# Substitution analysis of a minibinder against the GTP-binding protein Era

The target is the GTP-binding protein Era from Rhodobacterales.

Target sequence, possibly a single domain: MAARLTTDLWVRAYLKRLELANIPGYVTAHGQQSSGAVLVKCARLDGTAQSYERRIDLMTGASAWMLLHDGPEAEVDASIAKQRSFDPDLWVIEIESRDGRTLLDEEGLSD

Starting binder sequence: PTRAERYEQLGEDFKEVMRELKREGADPADARPLRRLFVWAMMALEEKDERKRKRVALAYVDAMEKIASKGGYEEFLEFLRKMRRVIRA

A model of the two together, with the target as the first chain:
Amino acid sequence: MAARLTTDLWVRAYLKRLELANIPGYVTAHGQQSSGAVLVKCARLDGTAQSYERRIDLMTGASAWMLLHDGPEAEVDASIAKQRSFDPDLWVIEIESRDGRTLLDEEGLSD
Amino acid sequence: PTRAERYEQLGEDFKEVMRELKREGADPADARPLRRLFVWAMMALEEKDERKRKRVALAYVDAMEKIASKGGYEEFLEFLRKMRRVIRA
């Protein structure tokens, strides 16, 4: 029976994909190793950012990345900080991507 | 207290009730979705349209209640009753 990747392994795979695509990426908050939720912040380097959360459909168990916030980077950062205050298991990955590429729609990352 | 102050207090109460659940050995498989749903409810409370704000936030509270009821988390259910009162005010 196939098991889902632990969160830390998923994060390591994501960072490798970013590296291969020349997108700088960093873990800015280390969450719960095996089962923590993941939030990705995409800093556009123009004062704006977007945040994405992998949301699991409770009916099917399937996951998808959802855009949570799109706006001034300070507002996105404040939202992330508030989320972390309620969920210490949350991983936060920050990437620097001027054109908004996140690779989250790619095979192996989209689920 | 203002609406903003009441919402801030919900956040503090949530942190306290989650600490109590952890001390009592609550299943992490229940605790994680409760935290995610609470975050989404708090984001919904930022909506300016009062009718949409209440409708969406209460839908997330309903989802949390289903999990807490199945798990028998009585203190969390008491917190949810308070949260509903604050949202409906």

However plausible they appear, all structures and binding effects described here are computed, not measured.

## 1. p.Gly11Ser

Binder Gly11, in helix 1, grazes target Phe86 and is replaced by serine. The prediction flags p.Gly11Ser for a possible large loss of affinity. No reliable binding pose emerges, so the cause is uncertain, although even a small side chain may crowd this close approach. The starting sequence remains the working design.

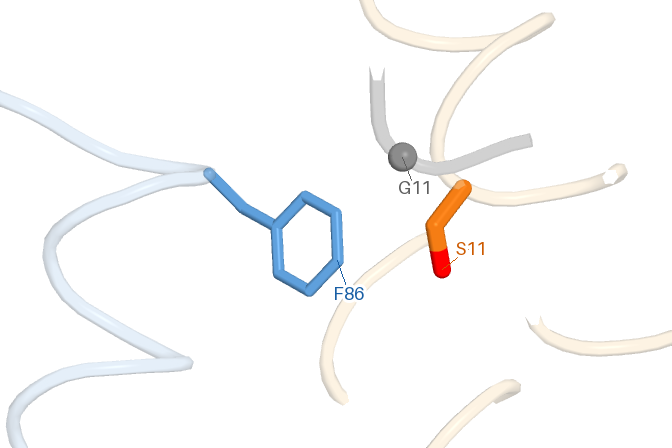
The p.Gly11Ser site beside target Phe86, with the old side chain in gray, the new one in orange and the target in blue. The close-ups each come from a single predicted structure, whose polar contacts are dashed; the text counts only contacts that most of the models share.

## 2. p.Arg36Tyr + p.Phe38Val + p.Val39Tyr + p.Met43Trp

These substitutions all lie in helix 2. Binder Arg36 forms salt bridges with target Glu53 and Asp87, hydrogen-bonds to Gln83 and rests on Ala37. Binder Phe38 and Val39 meet target Phe86, Val39 also touches target Gln83, and Met43 lies against target Leu68.

The variant's predicted engagement with the target fades sharply. It cannot be placed with confidence. Lost charge pairing, reduced aromatic packing and added bulk could each contribute, and none of the substitutions is kept.

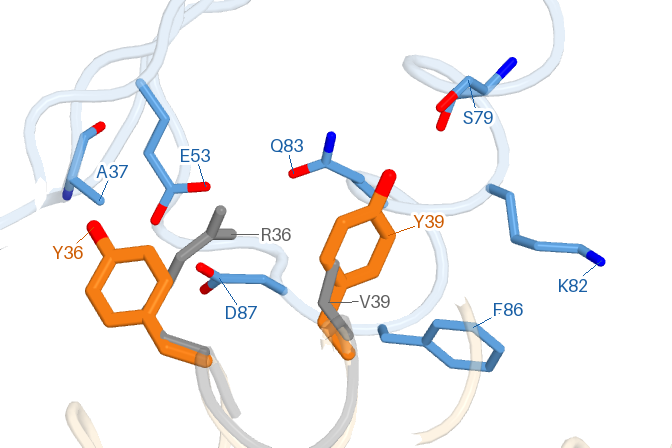
The p.Arg36Tyr and p.Val39Tyr substitutions, laid onto the earlier pose, near target Ala37, Glu53, Gln83, Phe86 and Asp87.

## 3. p.Arg35Ser

Serine replaces binder Arg35, a helix 2 residue that pairs with target Asp87 and Asp89. For this variant, the interface is predicted to bind about as well as before. Ser35 still touches target Asp87 and hydrogen-bonds to the backbone of Phe86, which may offset the lost salt bridges. The working design retains arginine.

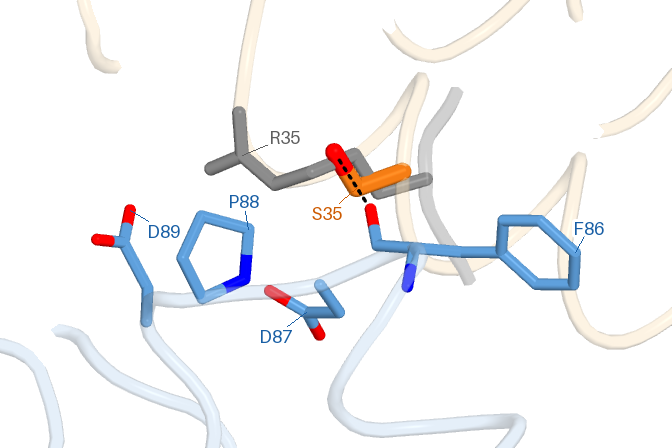
The p.Arg35Ser site with target Phe86, Asp87, Pro88 and Asp89.

## 4. p.Phe14Ser + p.Met43Leu

Binder Phe14, in helix 1, sits against target Phe86, while binder Met43 contacts target Leu68. According to the structural model, the paired substitution greatly decreases binding. No dependable pose is found. Serine probably cannot cover the target's aromatic ring as phenylalanine does, but the branched leucine may also matter. Both are discarded.

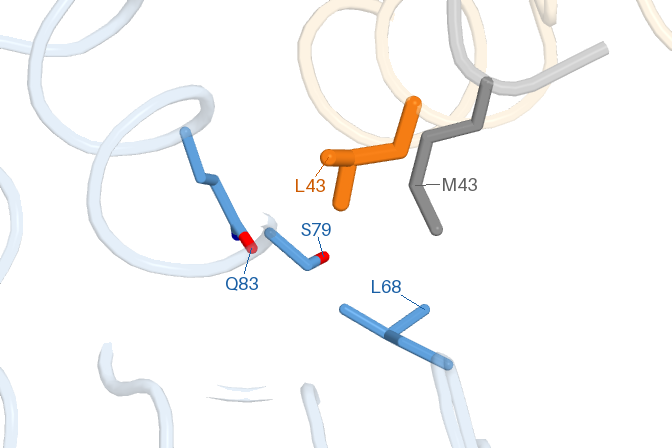
The p.Met43Leu site with target Leu68, Ser79 and Gln83.

## 5. p.Val39Ala + p.Trp40Gln

In helix 2, binder Val39 contacts target Gln83 and Phe86. Its neighbour Trp40 lies across target Glu53 and Arg55, hydrogen-bonding to the former. The prediction flags this pair for a possible affinity gain.

Ala39 only brushes the target, while Gln40 preserves the hydrogen bond and the contact with target Arg55. Binder Arg36 gains a hydrogen bond to the backbone of target Ser35, binder Met43 reaches target Gln83, and binder Glu46 pairs with target Lys82. In exchange, binder Arg32 leaves target Ser35, and binder Arg35 loses its salt bridge to target Asp87. Smaller side chains may let the helix settle more comfortably, though neither can be credited alone. Both enter the working design.

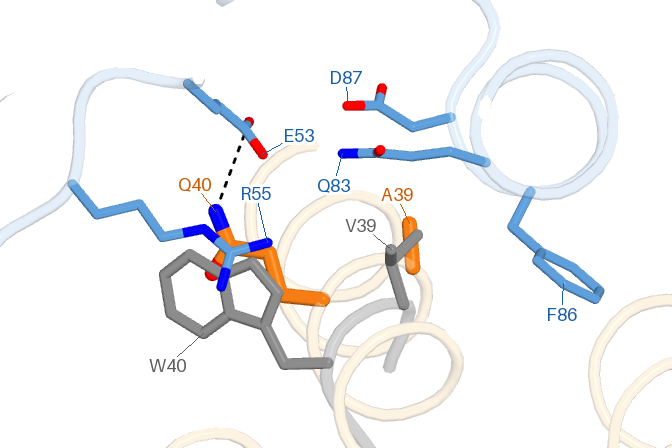
The p.Val39Ala + p.Trp40Gln pair with target Glu53, Arg55, Gln83, Phe86 and Asp87.

## 6. p.Arg32His + p.Arg35Pro + p.Glu46Ile + p.Tyr60Leu

In helix 2, binder Arg32 touches target Asp89, while binder Arg35 and Glu46 form salt bridges with target Asp89 and Lys82, respectively. Binder Tyr60, in helix 3, skims target Arg55. The variant's engagement with the target is expected to fall steeply. Its pose is unresolved. Proline may distort helix 2, but lost charge pairs offer another explanation. The working design is unchanged.

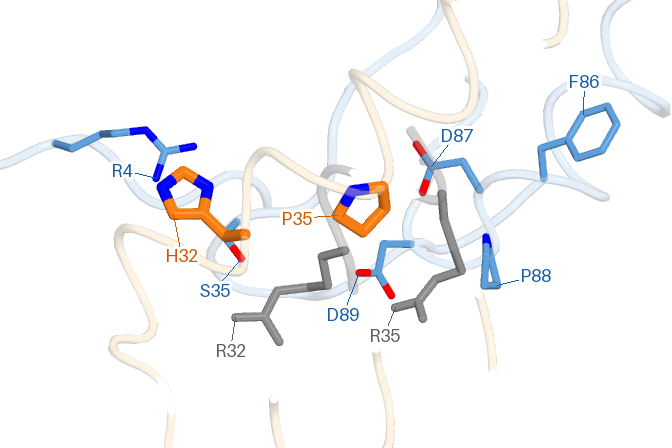
The p.Arg32His and p.Arg35Pro sites near target Ser35, Phe86, Asp87 and Asp89.

## 7. p.Met43His

Binder Met43, now resting on target Gln83, becomes histidine. For this variant, the interface is predicted to bind far better. His43 lies against target Arg55 and Leu68, hydrogen-bonding to Arg55 and to the Leu68 backbone. Its ring can both donate and accept hydrogen bonds, which probably suits this partly polar strand surface better than methionine does. Although binder Glu46 loses its salt bridge to target Lys82, the substitution is carried forward.

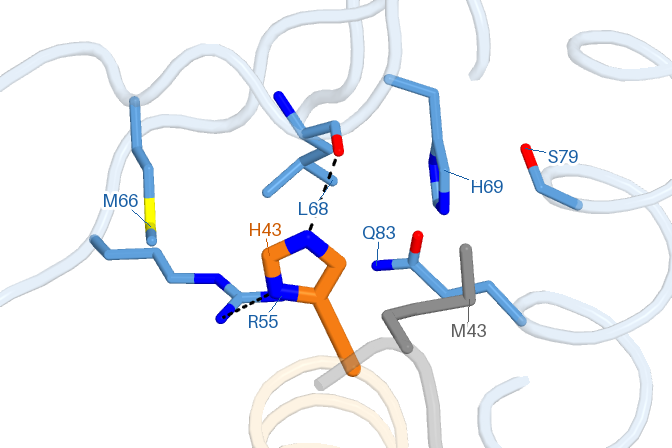
The p.Met43His site among target Arg55, Met66, Leu68, His69 and Gln83.

## 8. p.Thr2Ser + p.Lys48Glu

Binder Thr2 and Lys48 occupy loops and make no persistent target contact. According to the structural model, these substitutions leave binding essentially unaffected. Neither new residue engages the target, consistent with that result, and the pair is not adopted.

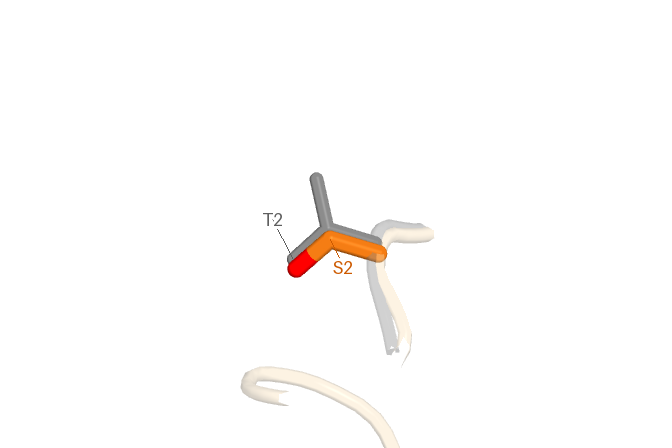
The p.Thr2Ser site, with no target residue near enough to draw.

## 9. p.Phe14Leu + p.Arg35Met

Binder Phe14 contacts target Phe86, while binder Arg35 lies along target Asp87 and Pro88 and pairs with Asp89. The prediction flags a possible large affinity loss. No trustworthy pose is obtained. Since serine is tolerated at position 35 in design 3, suspicion falls on losing the Phe14 ring, although methionine in this later background is not tested alone. Neither change is kept.

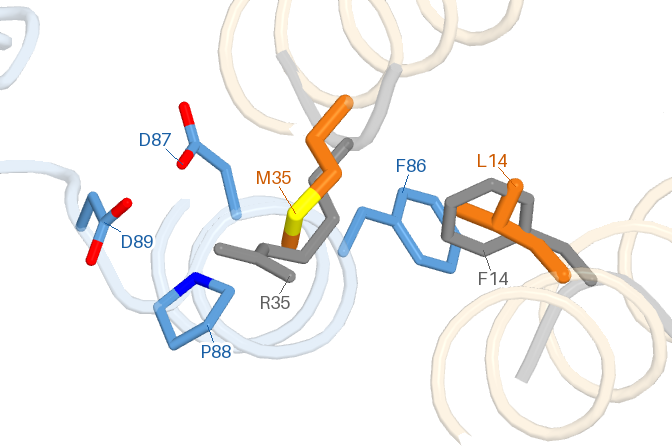
The p.Phe14Leu + p.Arg35Met pair with target Phe86, Asp87, Pro88 and Asp89.

## 10. p.Arg36Pro

Proline replaces binder Arg36, which hydrogen-bonds to the backbone of target Ser35 and touches Ala37. The variant's modelled engagement with the target weakens greatly. The binder has no reliable placement. Proline lacks both arginine's reach and the backbone amide hydrogen that supports a helix, so it may disrupt contacts and local structure together. Arg36 stays.

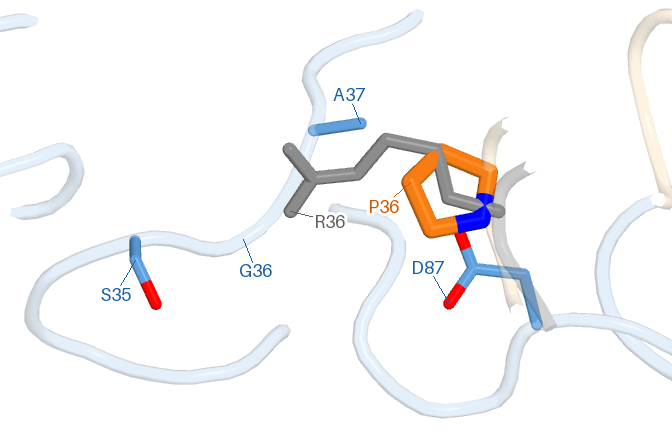
The p.Arg36Pro site with target Ser35, Gly36, Ala37 and Asp87.

## 11. p.Gly11Ala + p.Phe14Lys + p.Arg36Gln + p.Ala59Ser

Binder Gly11 grazes target Phe86, against which binder Phe14 rests. Binder Arg36 meets target Ser35 and Ala37, and binder Ala59, in helix 3, lightly touches target Leu58. For this variant, the interface is predicted to bind worse.

The pose shifts. Lys14 pairs with target Asp87 and Asp89, and Gln36 meets target Ala37, Arg54 and Ile56. Ala11 makes no lasting contact, while Ser59 still skims target Leu58. Binder Tyr7 reaches target Phe86, but binder Lys15 loses target Ser85 and Phe86, and binder Arg3 approaches the like-charged target Lys82. The new salt bridges apparently fail to compensate for the rearrangement, and the working design stands.

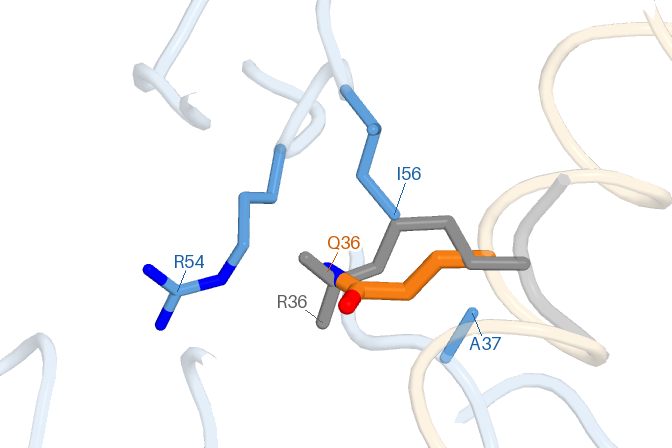
The p.Arg36Gln site, with the old binder laid onto the new pose, near target Ala37, Arg54 and Ile56.

## 12. p.Ala31Leu + p.His43Gln + p.Arg81Glu + p.Lys82Arg

Binder His43 bridges target Arg55 and Leu68, whereas binder Ala31 in helix 2 and Arg81 and Lys82 in helix 4 lack stable target contacts. According to the structural model, the combination decreases binding.

Gln43 keeps both hydrogen bonds but no longer packs against target Arg55, and the other new residues remain unengaged. Binder Arg36 gains bonds to target Glu53 and Gln83 but nears the positive target Arg55. Lost ring packing or charge repulsion may contribute, though no cause is isolated. The set is dropped.

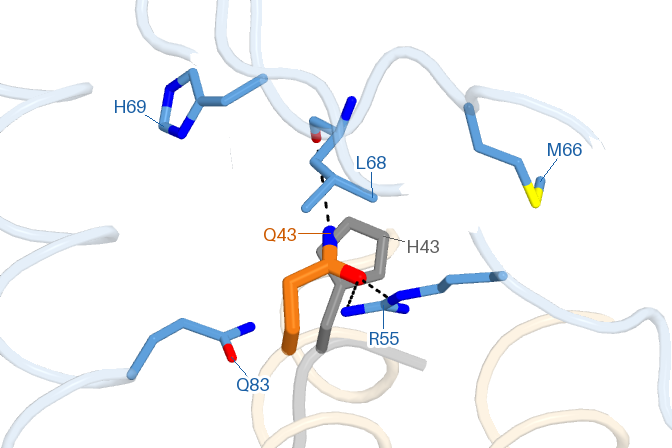
The p.His43Gln site with target Arg55, Met66, Leu68, His69 and Gln83.

## 13. p.Lys15Leu + p.Glu16Asp + p.Gln40Trp + p.His43Asn

In helix 1, binder Lys15 contacts target Ser85 and Phe86, while binder Glu16 has no regular target partner. Binder Gln40 meets target Glu53 and Arg55, and binder His43 bonds to target Arg55 and Leu68. The prediction flags a possible large drop in affinity.

Leu15 retains only target Phe86, Asp16 stays unengaged, and Trp40 recovers its original contacts. Asn43 still hydrogen-bonds to target Arg55 but loses the packing there and the bond to the Leu68 backbone. Binder Glu46 also loses a hydrogen bond to target His69. Asparagine may be too short to replace histidine, although positions 15 and 40 could share responsibility. Nothing is carried forward.

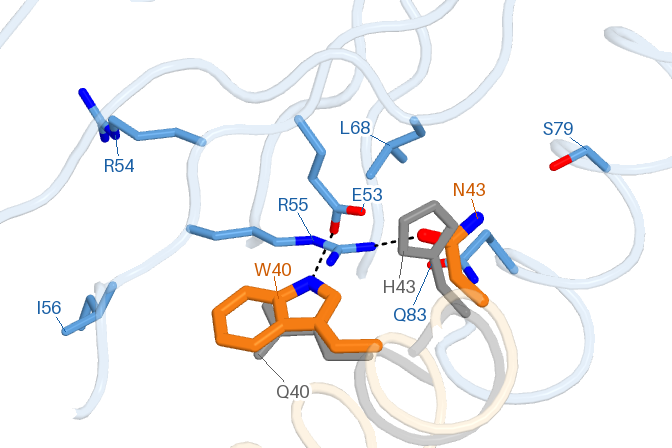
The p.Gln40Trp and p.His43Asn sites near target Glu53, Arg55, Leu68 and Gln83.

## 14. p.Glu75Leu

Binder Glu75, in helix 4, has no sustained target contact and becomes leucine. The variant's predicted engagement with the target fades. Leu75 is likewise unengaged. Binder Arg35 and Arg36 gain salt bridges, but His43 loses its packing against target Arg55, and binder Glu46 its bond to target His69. The contacts do not explain how position 75 exerts this effect. Glutamate is retained.

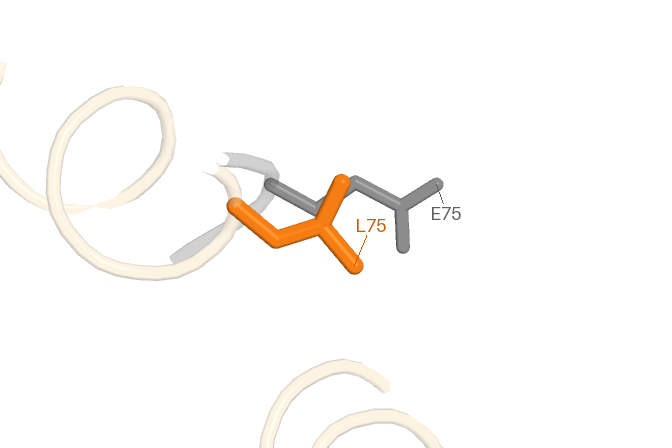
The p.Glu75Leu site, with no target residue within drawing distance.

## 15. p.Arg35His + p.Glu46Arg

Binder Arg35 touches target Asp87 and Pro88 and pairs with Asp89, while binder Glu46 hydrogen-bonds to target His69. For this variant, the interface is predicted to bind far worse.

His35 keeps the packing and bonds to the backbone of target Phe86, but loses the salt bridge. Arg46 still bonds to target His69. Because Ser35 gives up the same bridge without evident cost in design 3, the charge reversal at position 46 is a plausible but unproven cause. Both substitutions are set aside.

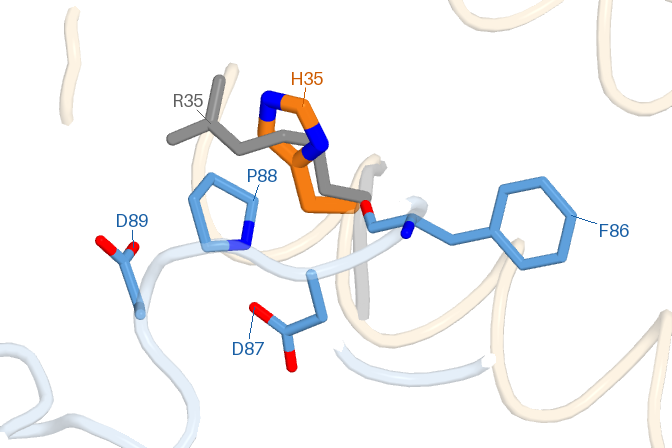
The p.Arg35His site with target Phe86, Asp87, Pro88 and Asp89.

## 16. p.Lys48Glu + p.Arg51Glu + p.Ala57Gly + p.Lys82Arg

Binder Lys48 lies in a loop, Arg51 and Ala57 in helix 3, and Lys82 in helix 4. None consistently touches the target. According to the structural model, the combination increases binding.

The new residues also make no lasting contact, but binder Arg55, in helix 3, now rests on target Met59. Reduced positive charge or a small adjustment of that helix might be responsible, though the contacts cannot settle this. All four substitutions join the working design.

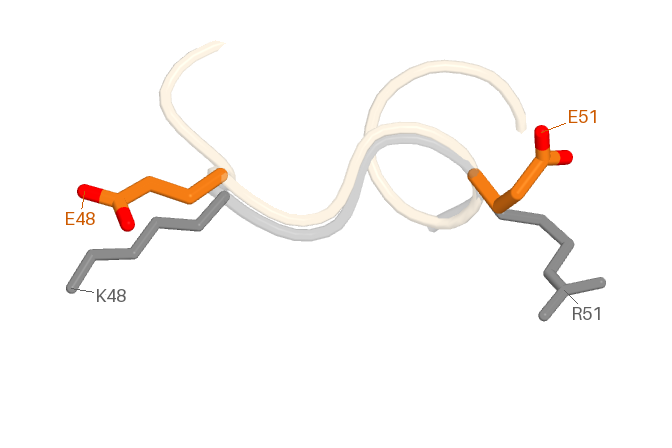
The p.Lys48Glu and p.Arg51Glu sites, with no target residue close enough to show.

## 17. p.Arg35Lys + p.Arg36His

Binder Arg35 touches target Asp87 and pairs with Asp89, while binder Arg36 rests on target Ala37 and bonds to the Ser35 backbone. The prediction flags a possible large affinity loss.

Lys35 reproduces arginine's contacts. His36 keeps target Ala37 but hydrogen-bonds to Asp87 instead of Ser35. This suggests, without isolating it, a cost from the shorter and largely neutral side chain at position 36. Both arginines remain.

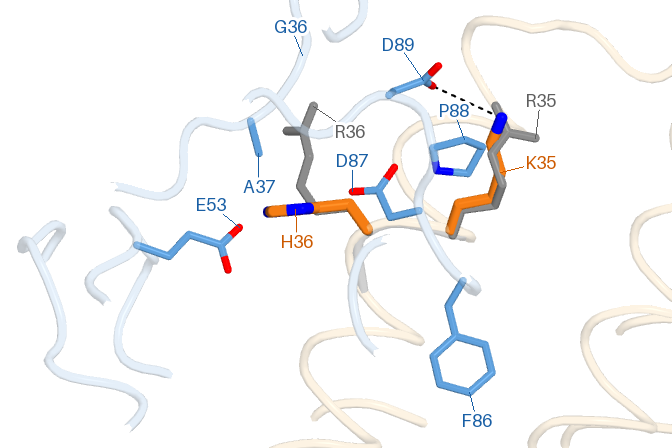
The p.Arg35Lys + p.Arg36His pair near target Ala37, Glu53, Phe86, Asp87 and Asp89.

## The final design and the target's preferences

Design 16 is the best overall, with a confidently modelled interface and far better predicted binding than the starting sequence. It carries p.Val39Ala + p.Trp40Gln + p.Met43His + p.Lys48Glu + p.Arg51Glu + p.Ala57Gly + p.Lys82Arg.

Final binder sequence: PTRAERYEQLGEDFKEVMRELKREGADPADARPLRRLFAQAMHALEEEDEEKRKRVGLAYVDAMEKIASKGGYEEFLEFLRRMRRVIRA

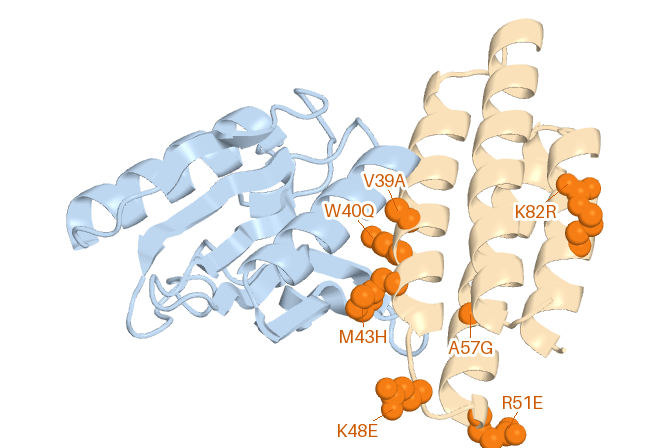
The final complex, with the target in pale blue, the binder in pale orange and side chains that differ from the start as orange spheres.

The predictions favor an interface carried by helix 2. The clearest preference is histidine at binder position 43, combining ring packing with hydrogen bonds to target Arg55 and the Leu68 backbone. A small residue at 39 and glutamine at 40 are favored as a pair. Arginine at 36 reaches the backbone of target Ser35, and glutamate at 46 bonds to target His69. Arginine at 35 complements the target's acidic loop, although serine is tolerated in the starting background.

Target Phe86 appears to want nonpolar cover, supplied by binder Phe14, Phe38, Met42 and the side chain of Lys15. Helix 3 adds support, with binder Ala59 and Tyr60 against target Leu58 and binder Arg55 against target Met59.

The predictions argue against proline in helix 2, serine at position 11, leucine at 75, and replacement of Phe14, Arg36, His43 or Glu46, though much of that last evidence comes from combined substitutions. They favor preserving close packing and well-placed hydrogen bonds over simply adding salt bridges.